# Designing a minibinder for the RNA polymerase delta factor of Carboxydocella

The target is the delta factor of RNA polymerase from Carboxydocella, or possibly one domain of it. Its site is a largely helical surface bordered by strands, loops and an acidic C-terminal tail.

Target sequence: MAKYSYAELAYRILREAQRPLPVRQLLEQVVAEQQKNEGQLKGSLPQLMASAYTEINLDQRFVHLGEGLWSIRELVGTRTTPDDSWDI

Starting binder, 93 residues: EEEEEEEEEEAEEEEEEFSEEARRYIRELKKLFRKLYKKYKKKLGDKRLERVAKRKLSNHMEFYREEGFLPEPEAIRIFRRLLKKIRRKVAKR

Predicted complex (target, then binder):
């Protein structure tokens, strides 16, 4: 049983990095960390990365800064890209 | 609901039309749409729900295309099908 979701791992990775990461790099690290925590995961690496992206894409703690760069609201504040704002 | 039966019929049609690899990514896109709709169907008005869903699906589709997970024609066909499904579900609310 996984102790952390993909979204929780992504949050920790971005907080530790203290900078935005390209989505590919973020997803690779998330899957690698989950495999380290849980052993071999079911599915191919591309499919696991897609599943992790699904969680990140739906989680409001993450901000897409454009050009495939992702960060967290904790690091960038409330004046981030409108694409991740639900207020419009 | 009836949507589960419809999704099974679509999967059967997709099995005939798309490769196994493409079908895996189709299932992931459908999962994204289902979770997004479930999360926001009571929180957002029709127009905003459709806009958010289009944006989130587009982000995922760009990732699939950039990574080579889906051939370009299949990605476009899948995206159009999901957009049509969004409009249908919004109309039923």

The binder initially meets the site mainly through its second and third helices. All structures and effects here come from comparing computed models, and none is measured. Each variant is built from the best design so far and compared with it.

1. N59L with E67M is predicted to be beneficial. In binder helix 3, Asn59 only grazes the target, whereas leucine rests against the target's His64 and Trp70. Binder Met67 gives up the glutamate's salt bridge to target Arg24 but stays against that residue and also reaches Met49. Added nonpolar contact may outweigh the lost charge pair, though either replacement could be responsible. Both are kept.

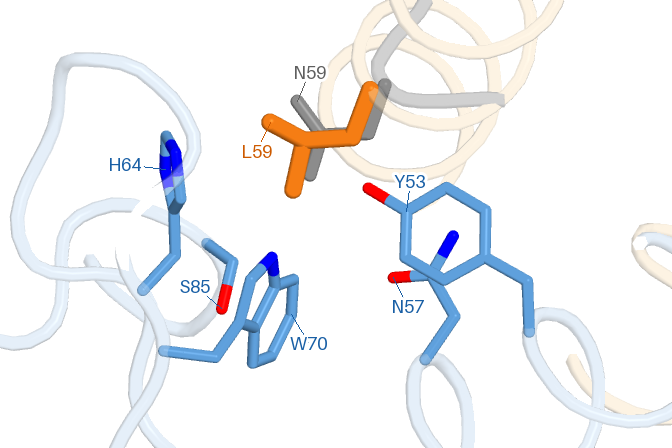
N59L near target Asn57, His64 and Trp70, with the old side chain gray, the new one orange and target residues blue. Here and below, any dashes link polar atoms that lie close in one sampled model; only those that persist from model to model count as bonds in the text.

2. R48Y is expected to reduce affinity. Binder Arg48, in helix 3, brushes the target's Ile88, and tyrosine finds no lasting partner. So faint a contact explains little, although losing a positive charge near the acidic tail may matter. Arginine stays.

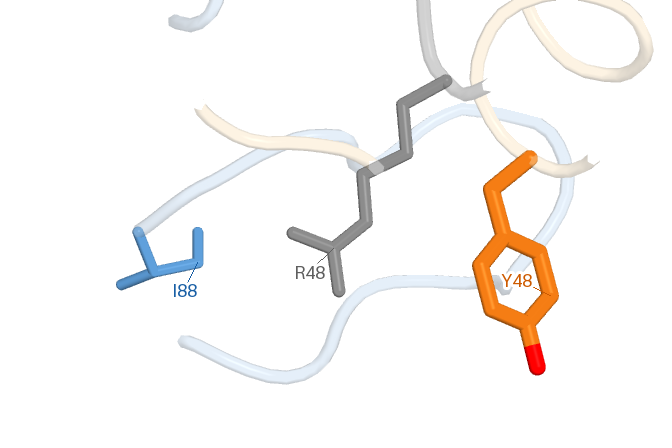
R48Y beside target Ile88.

3. V52L and L59F, both in helix 3, are together expected to enhance affinity. Binder position 52 trades its contact with target Trp86 for one with Ser85, while Phe59 meets the target's His64 and Trp70, as leucine did. The larger side chains may fill the interface better, but their contributions cannot be separated. The pair carries forward.

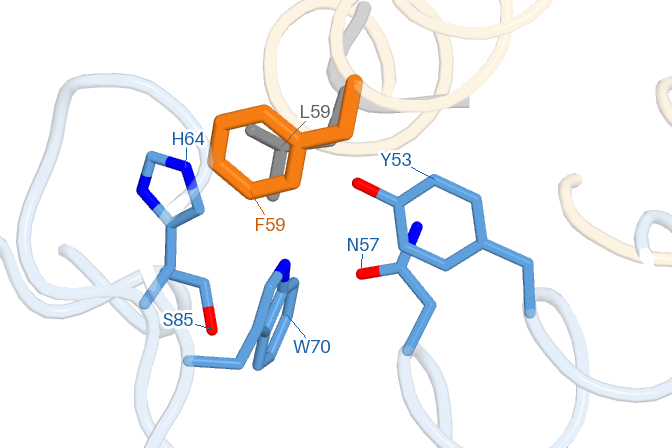
L59F with target Asn57, His64 and Trp70.

4. K56V is predicted to be strongly deleterious. From helix 3, binder Lys56 hydrogen-bonds to the target's Asn57 and Ser85 and lies against Trp86. With valine the binder adopts a different pose, in which this position meets target Ala50 and Thr54. A short nonpolar side chain presumably cannot tie the target's helix to its tail as lysine does, and it is discarded.

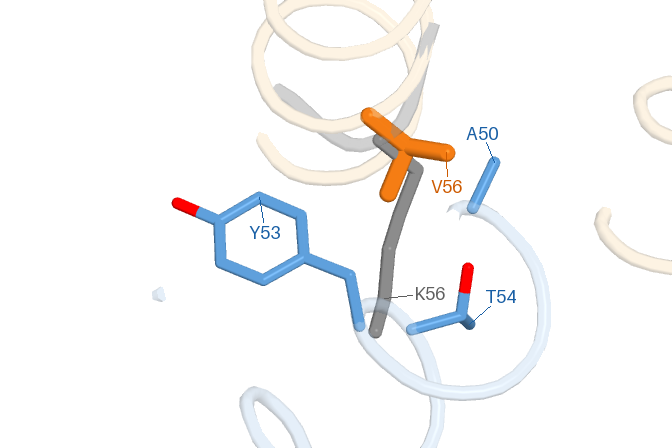
K56V with target Ala50, Tyr53 and Thr54, the old binder laid onto the new pose.

5. Combining R55K and K56T is expected to reduce affinity sharply. The binder can no longer be placed reliably on the target. Its Arg55 had formed a salt bridge with target Asp83, next to Lys56's hydrogen bonds. Lysine retains the charge at 55, and threonine, like valine, may be too short at 56, but this pair isolates neither effect. Neither is kept.

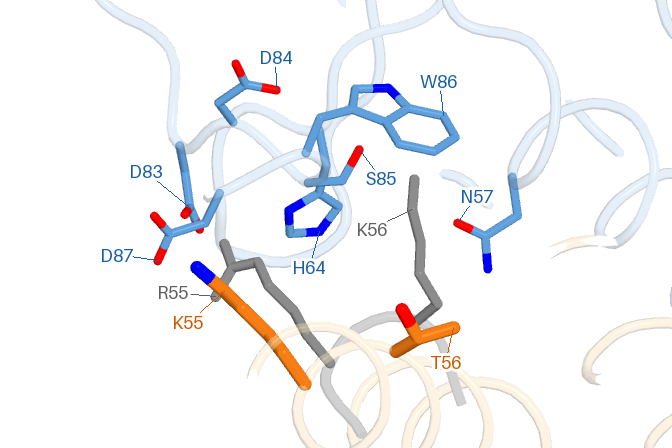
K56T and R55K near target Asn57, Asp83, Ser85 and Trp86, the variant laid onto the earlier pose.

6. L32Q with F59T is predicted to be highly deleterious, leaving the binding arrangement uncertain. Leu32 in binder helix 2 had covered the target's Thr54 and Leu58, and binder Phe59 its His64 and Trp70. Putting polar side chains at both positions probably weakens two hydrophobic contacts at once. The variant is dropped.

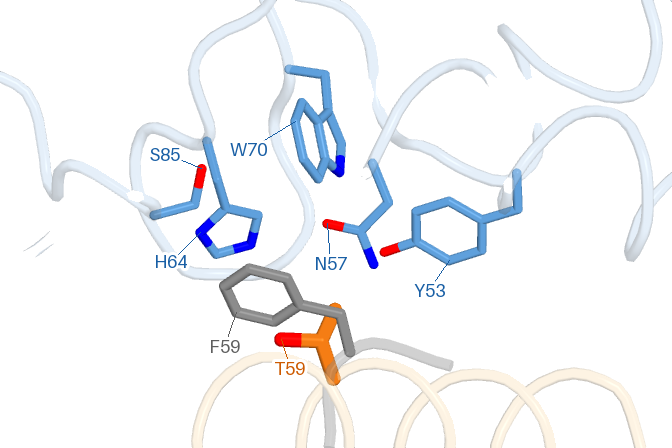
F59T near target His64 and Trp70, the variant laid onto the earlier pose.

7. For K35E with H60A, a large loss of affinity is expected, and no dependable pose emerges. Lys35 in binder helix 2 had leaned on target Leu58, and His60 in helix 3 on target Tyr53 and Thr54. Alanine removes a ring from the interface, while glutamate adds negative charge to a binder facing an acidic tail. Either could hurt, and both are set aside.

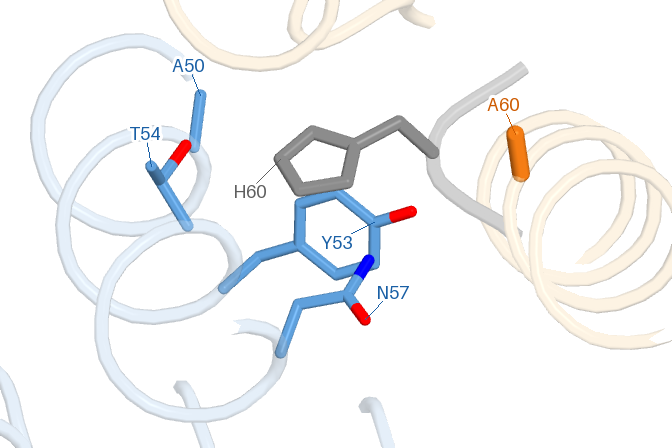
H60A with target Ala50, Tyr53, Thr54 and Asn57.

8. F59L with F69W is predicted to be beneficial. Back at binder position 59, leucine keeps the contacts with target His64 and Trp70 and adds a backbone hydrogen bond to Tyr53. In the loop after helix 3, binder Trp69 covers target Pro46, as phenylalanine did, and extends to Met49. The broader ring plausibly suits this nonpolar patch, though the gain belongs to the pair. Both are adopted.

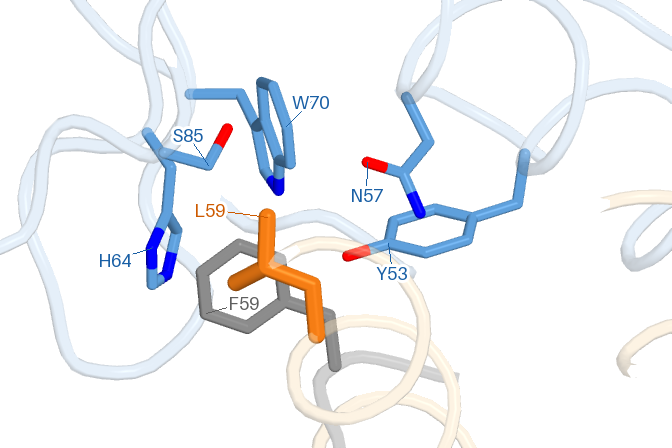
F59L with target Tyr53, His64 and Trp70.

9. E66I is expected to enhance affinity. Binder Glu66, in helix 3, makes only glancing contact with the target's Val23, Glu67 and Gly68. Isoleucine settles against target Val23, and its backbone hydrogen-bonds to target Arg24. The likely benefit is a hydrophobic contact in place of a negative charge near another glutamate. Elsewhere, binder Glu62 gains a hydrogen bond to target His64. Ile66 joins the best design so far.

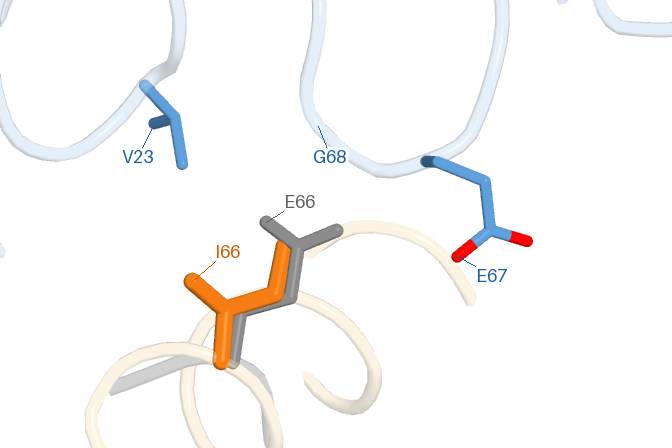
E66I with target Val23, Glu67 and Gly68.

10. R24H with M67Q is predicted to be deleterious. In helix 2, the binder's Arg24 lies along target Pro46 and Gln47; histidine loses Pro46 but hydrogen-bonds to the Gln47 backbone. Binder Gln67 gains a hydrogen bond to the target's Arg24 and loses methionine's contact with Met49. The new polar bonds apparently do not repay the lost packing, so the pair is left behind.

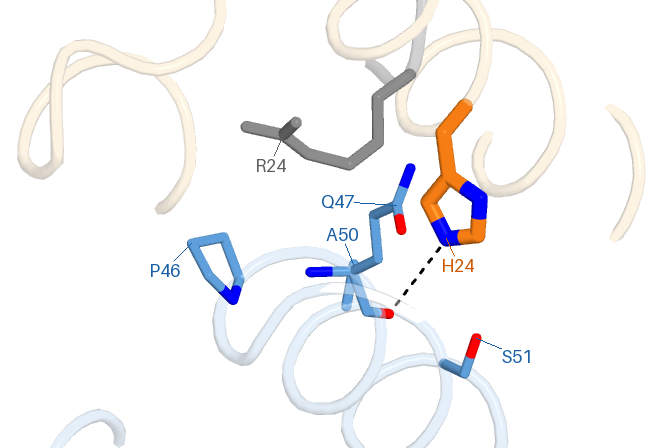
R24H with target Pro46 and Gln47.

11. R55Y is expected to reduce affinity substantially. By now binder Arg55 hydrogen-bonds to the backbone of target Asp84 and Asp87 and rests on Ser85. Tyrosine instead bonds to target His64, the pose shifts, and binder Tyr40 and Leu52 lose contact with the tail's Trp86 and Ile88, respectively. The long, rigid side chain seems to disturb the hold on the tail. Arg55 remains.

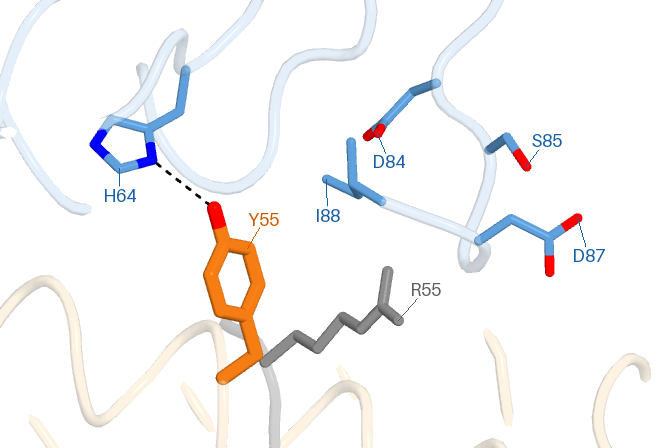
R55Y with target His64, Asp84, Ser85 and Asp87.

12. L36V with R51H is predicted to be strongly deleterious. Leu36 in binder helix 2 touches target Leu58, while Arg51 in helix 3 only skims target Ile88. Neither new residue holds a contact, and the binder shifts, losing contacts with target Pro46, Gln47 and Ala50. Valine may be too short to reach Leu58, though an effect of histidine cannot be excluded. Neither is retained.

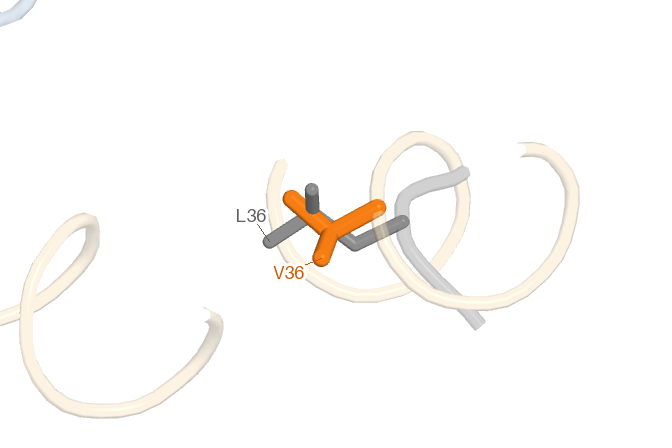
L36V, the old binder laid onto the new pose, with no target residue close enough to draw.

13. R24Q with R48I is expected to reduce affinity greatly, and the model cannot settle on a placement. Binder Arg24 had lain against target Pro46 and Gln47, and binder Arg48 had come to hydrogen-bond to the backbone of target Ile88. Isoleucine's side chain cannot form that bond, and the pair removes two positive charges. The share of each is unknown, and both arginines stay.

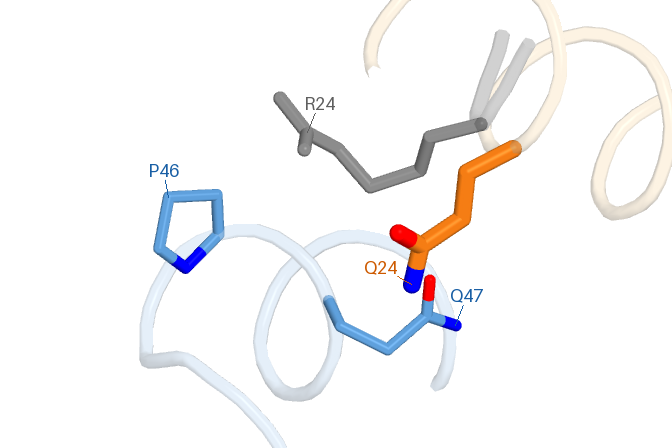
R24Q near target Pro46 and Gln47, the variant laid onto the earlier pose.

14. R55T with F63L is predicted to be severely deleterious. Threonine loses binder Arg55's hold on the tail. In helix 3, binder Phe63 spans the target's Val23, Leu27, Met49, Ala50 and Tyr53, whereas leucine misses Val23 and Ala50. The pose also shifts. An underfilled hydrophobic patch and a released tail could both contribute, and the variant is dropped.

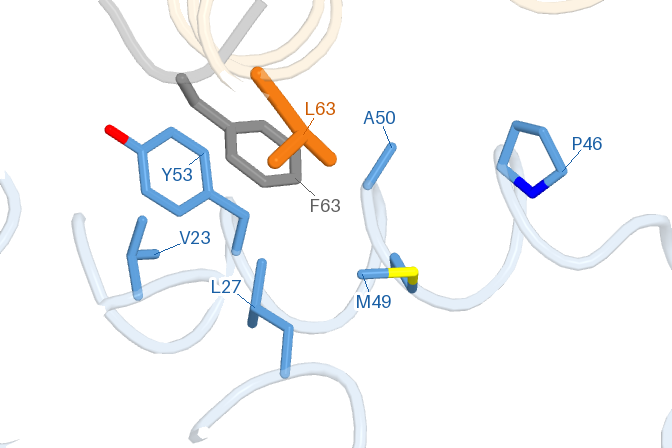
F63L with target Val23, Leu27, Met49, Ala50 and Tyr53.

15. R55H with H60F is predicted to be neutral. Binder His55 gives up arginine's backbone hydrogen bonds but still touches the tail, at target Asp83. Binder Phe60 meets target Ala50 and Tyr53, just as histidine did. Either both replacements are tolerated or one offsets the other. With no clear gain, the best design so far is unchanged.

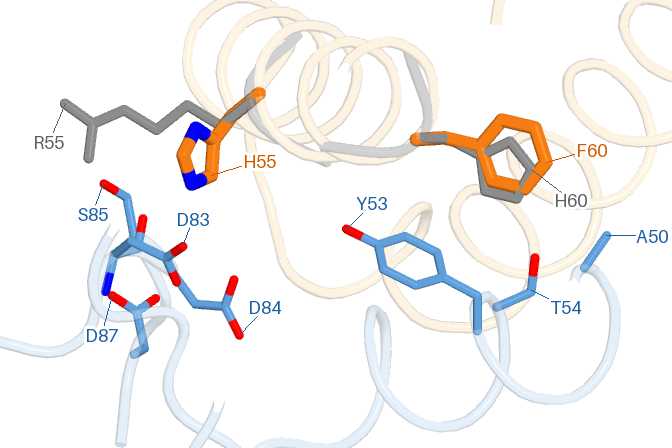
H60F and R55H with target Ala50, Tyr53, Asp83 and Ser85.

16. L32G with L44F is expected to reduce affinity sharply, with no trustworthy pose. Binder Leu32 had contacted target Thr54, Asn57 and Leu58, and Leu44, in the loop after helix 2, target Ile88. Glycine removes a side chain and tends to destabilize helices, while phenylalanine might crowd the tail. The two effects are not separated, and neither replacement is kept.

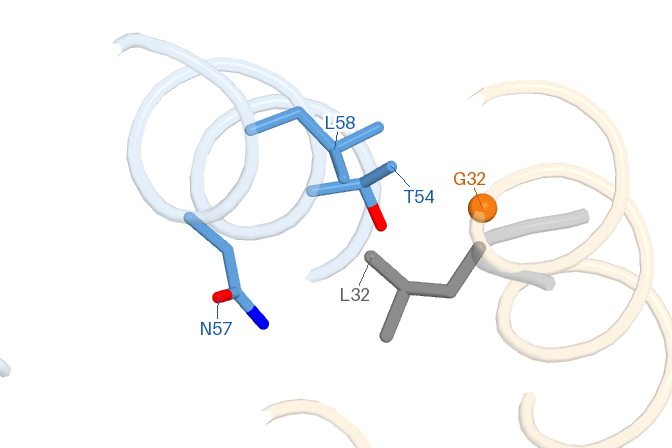
L32G near target Thr54, Asn57 and Leu58, the variant laid onto the earlier pose.

The best design overall is variant 9, which differs from the start by V52L, N59L, E66I, E67M and F69W. It is predicted to bind far better than the starting binder, with a confidently modelled interface.

Final sequence: EEEEEEEEEEAEEEEEEFSEEARRYIRELKKLFRKLYKKYKKKLGDKRLERLAKRKLSLHMEFYRIMGWLPEPEAIRIFRRLLKKIRRKVAKR

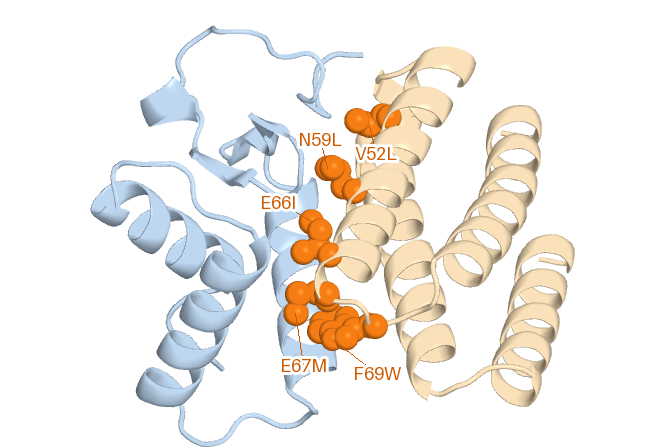
The final complex, with the target pale blue, the binder pale orange and side chains that differ from the start as orange spheres.

For this target, the predictions favor broad hydrophobic coverage from helix 3 and the loop after it. Binder Phe63, Ile66, Met67 and Trp69 together cover the region around target Val23, Leu27, Pro46 and Met49. Binder position 59 suits leucine or phenylalanine against target His64 and Trp70, and position 60 a ring against target Ala50 and Tyr53. From helix 2, Leu32 and Leu36 contact target Leu58, and Arg24 lies along target Pro46 and Gln47. Apart from Ile66, these preferences rest on paired replacements.

Toward the acidic tail, the predictions favor long, positive side chains: binder Lys56 linking target Asn57 to Ser85, with Arg48 and Arg55 bonding to the tail's backbone and Leu52 supplying nonpolar contact beside them. Histidine at 55 appears tolerable alongside Phe60. The predictions argue against shortening Lys56, placing tyrosine at 48 or 55, leaving glutamate at 66, and making the binder's hydrophobic contact residues small or polar.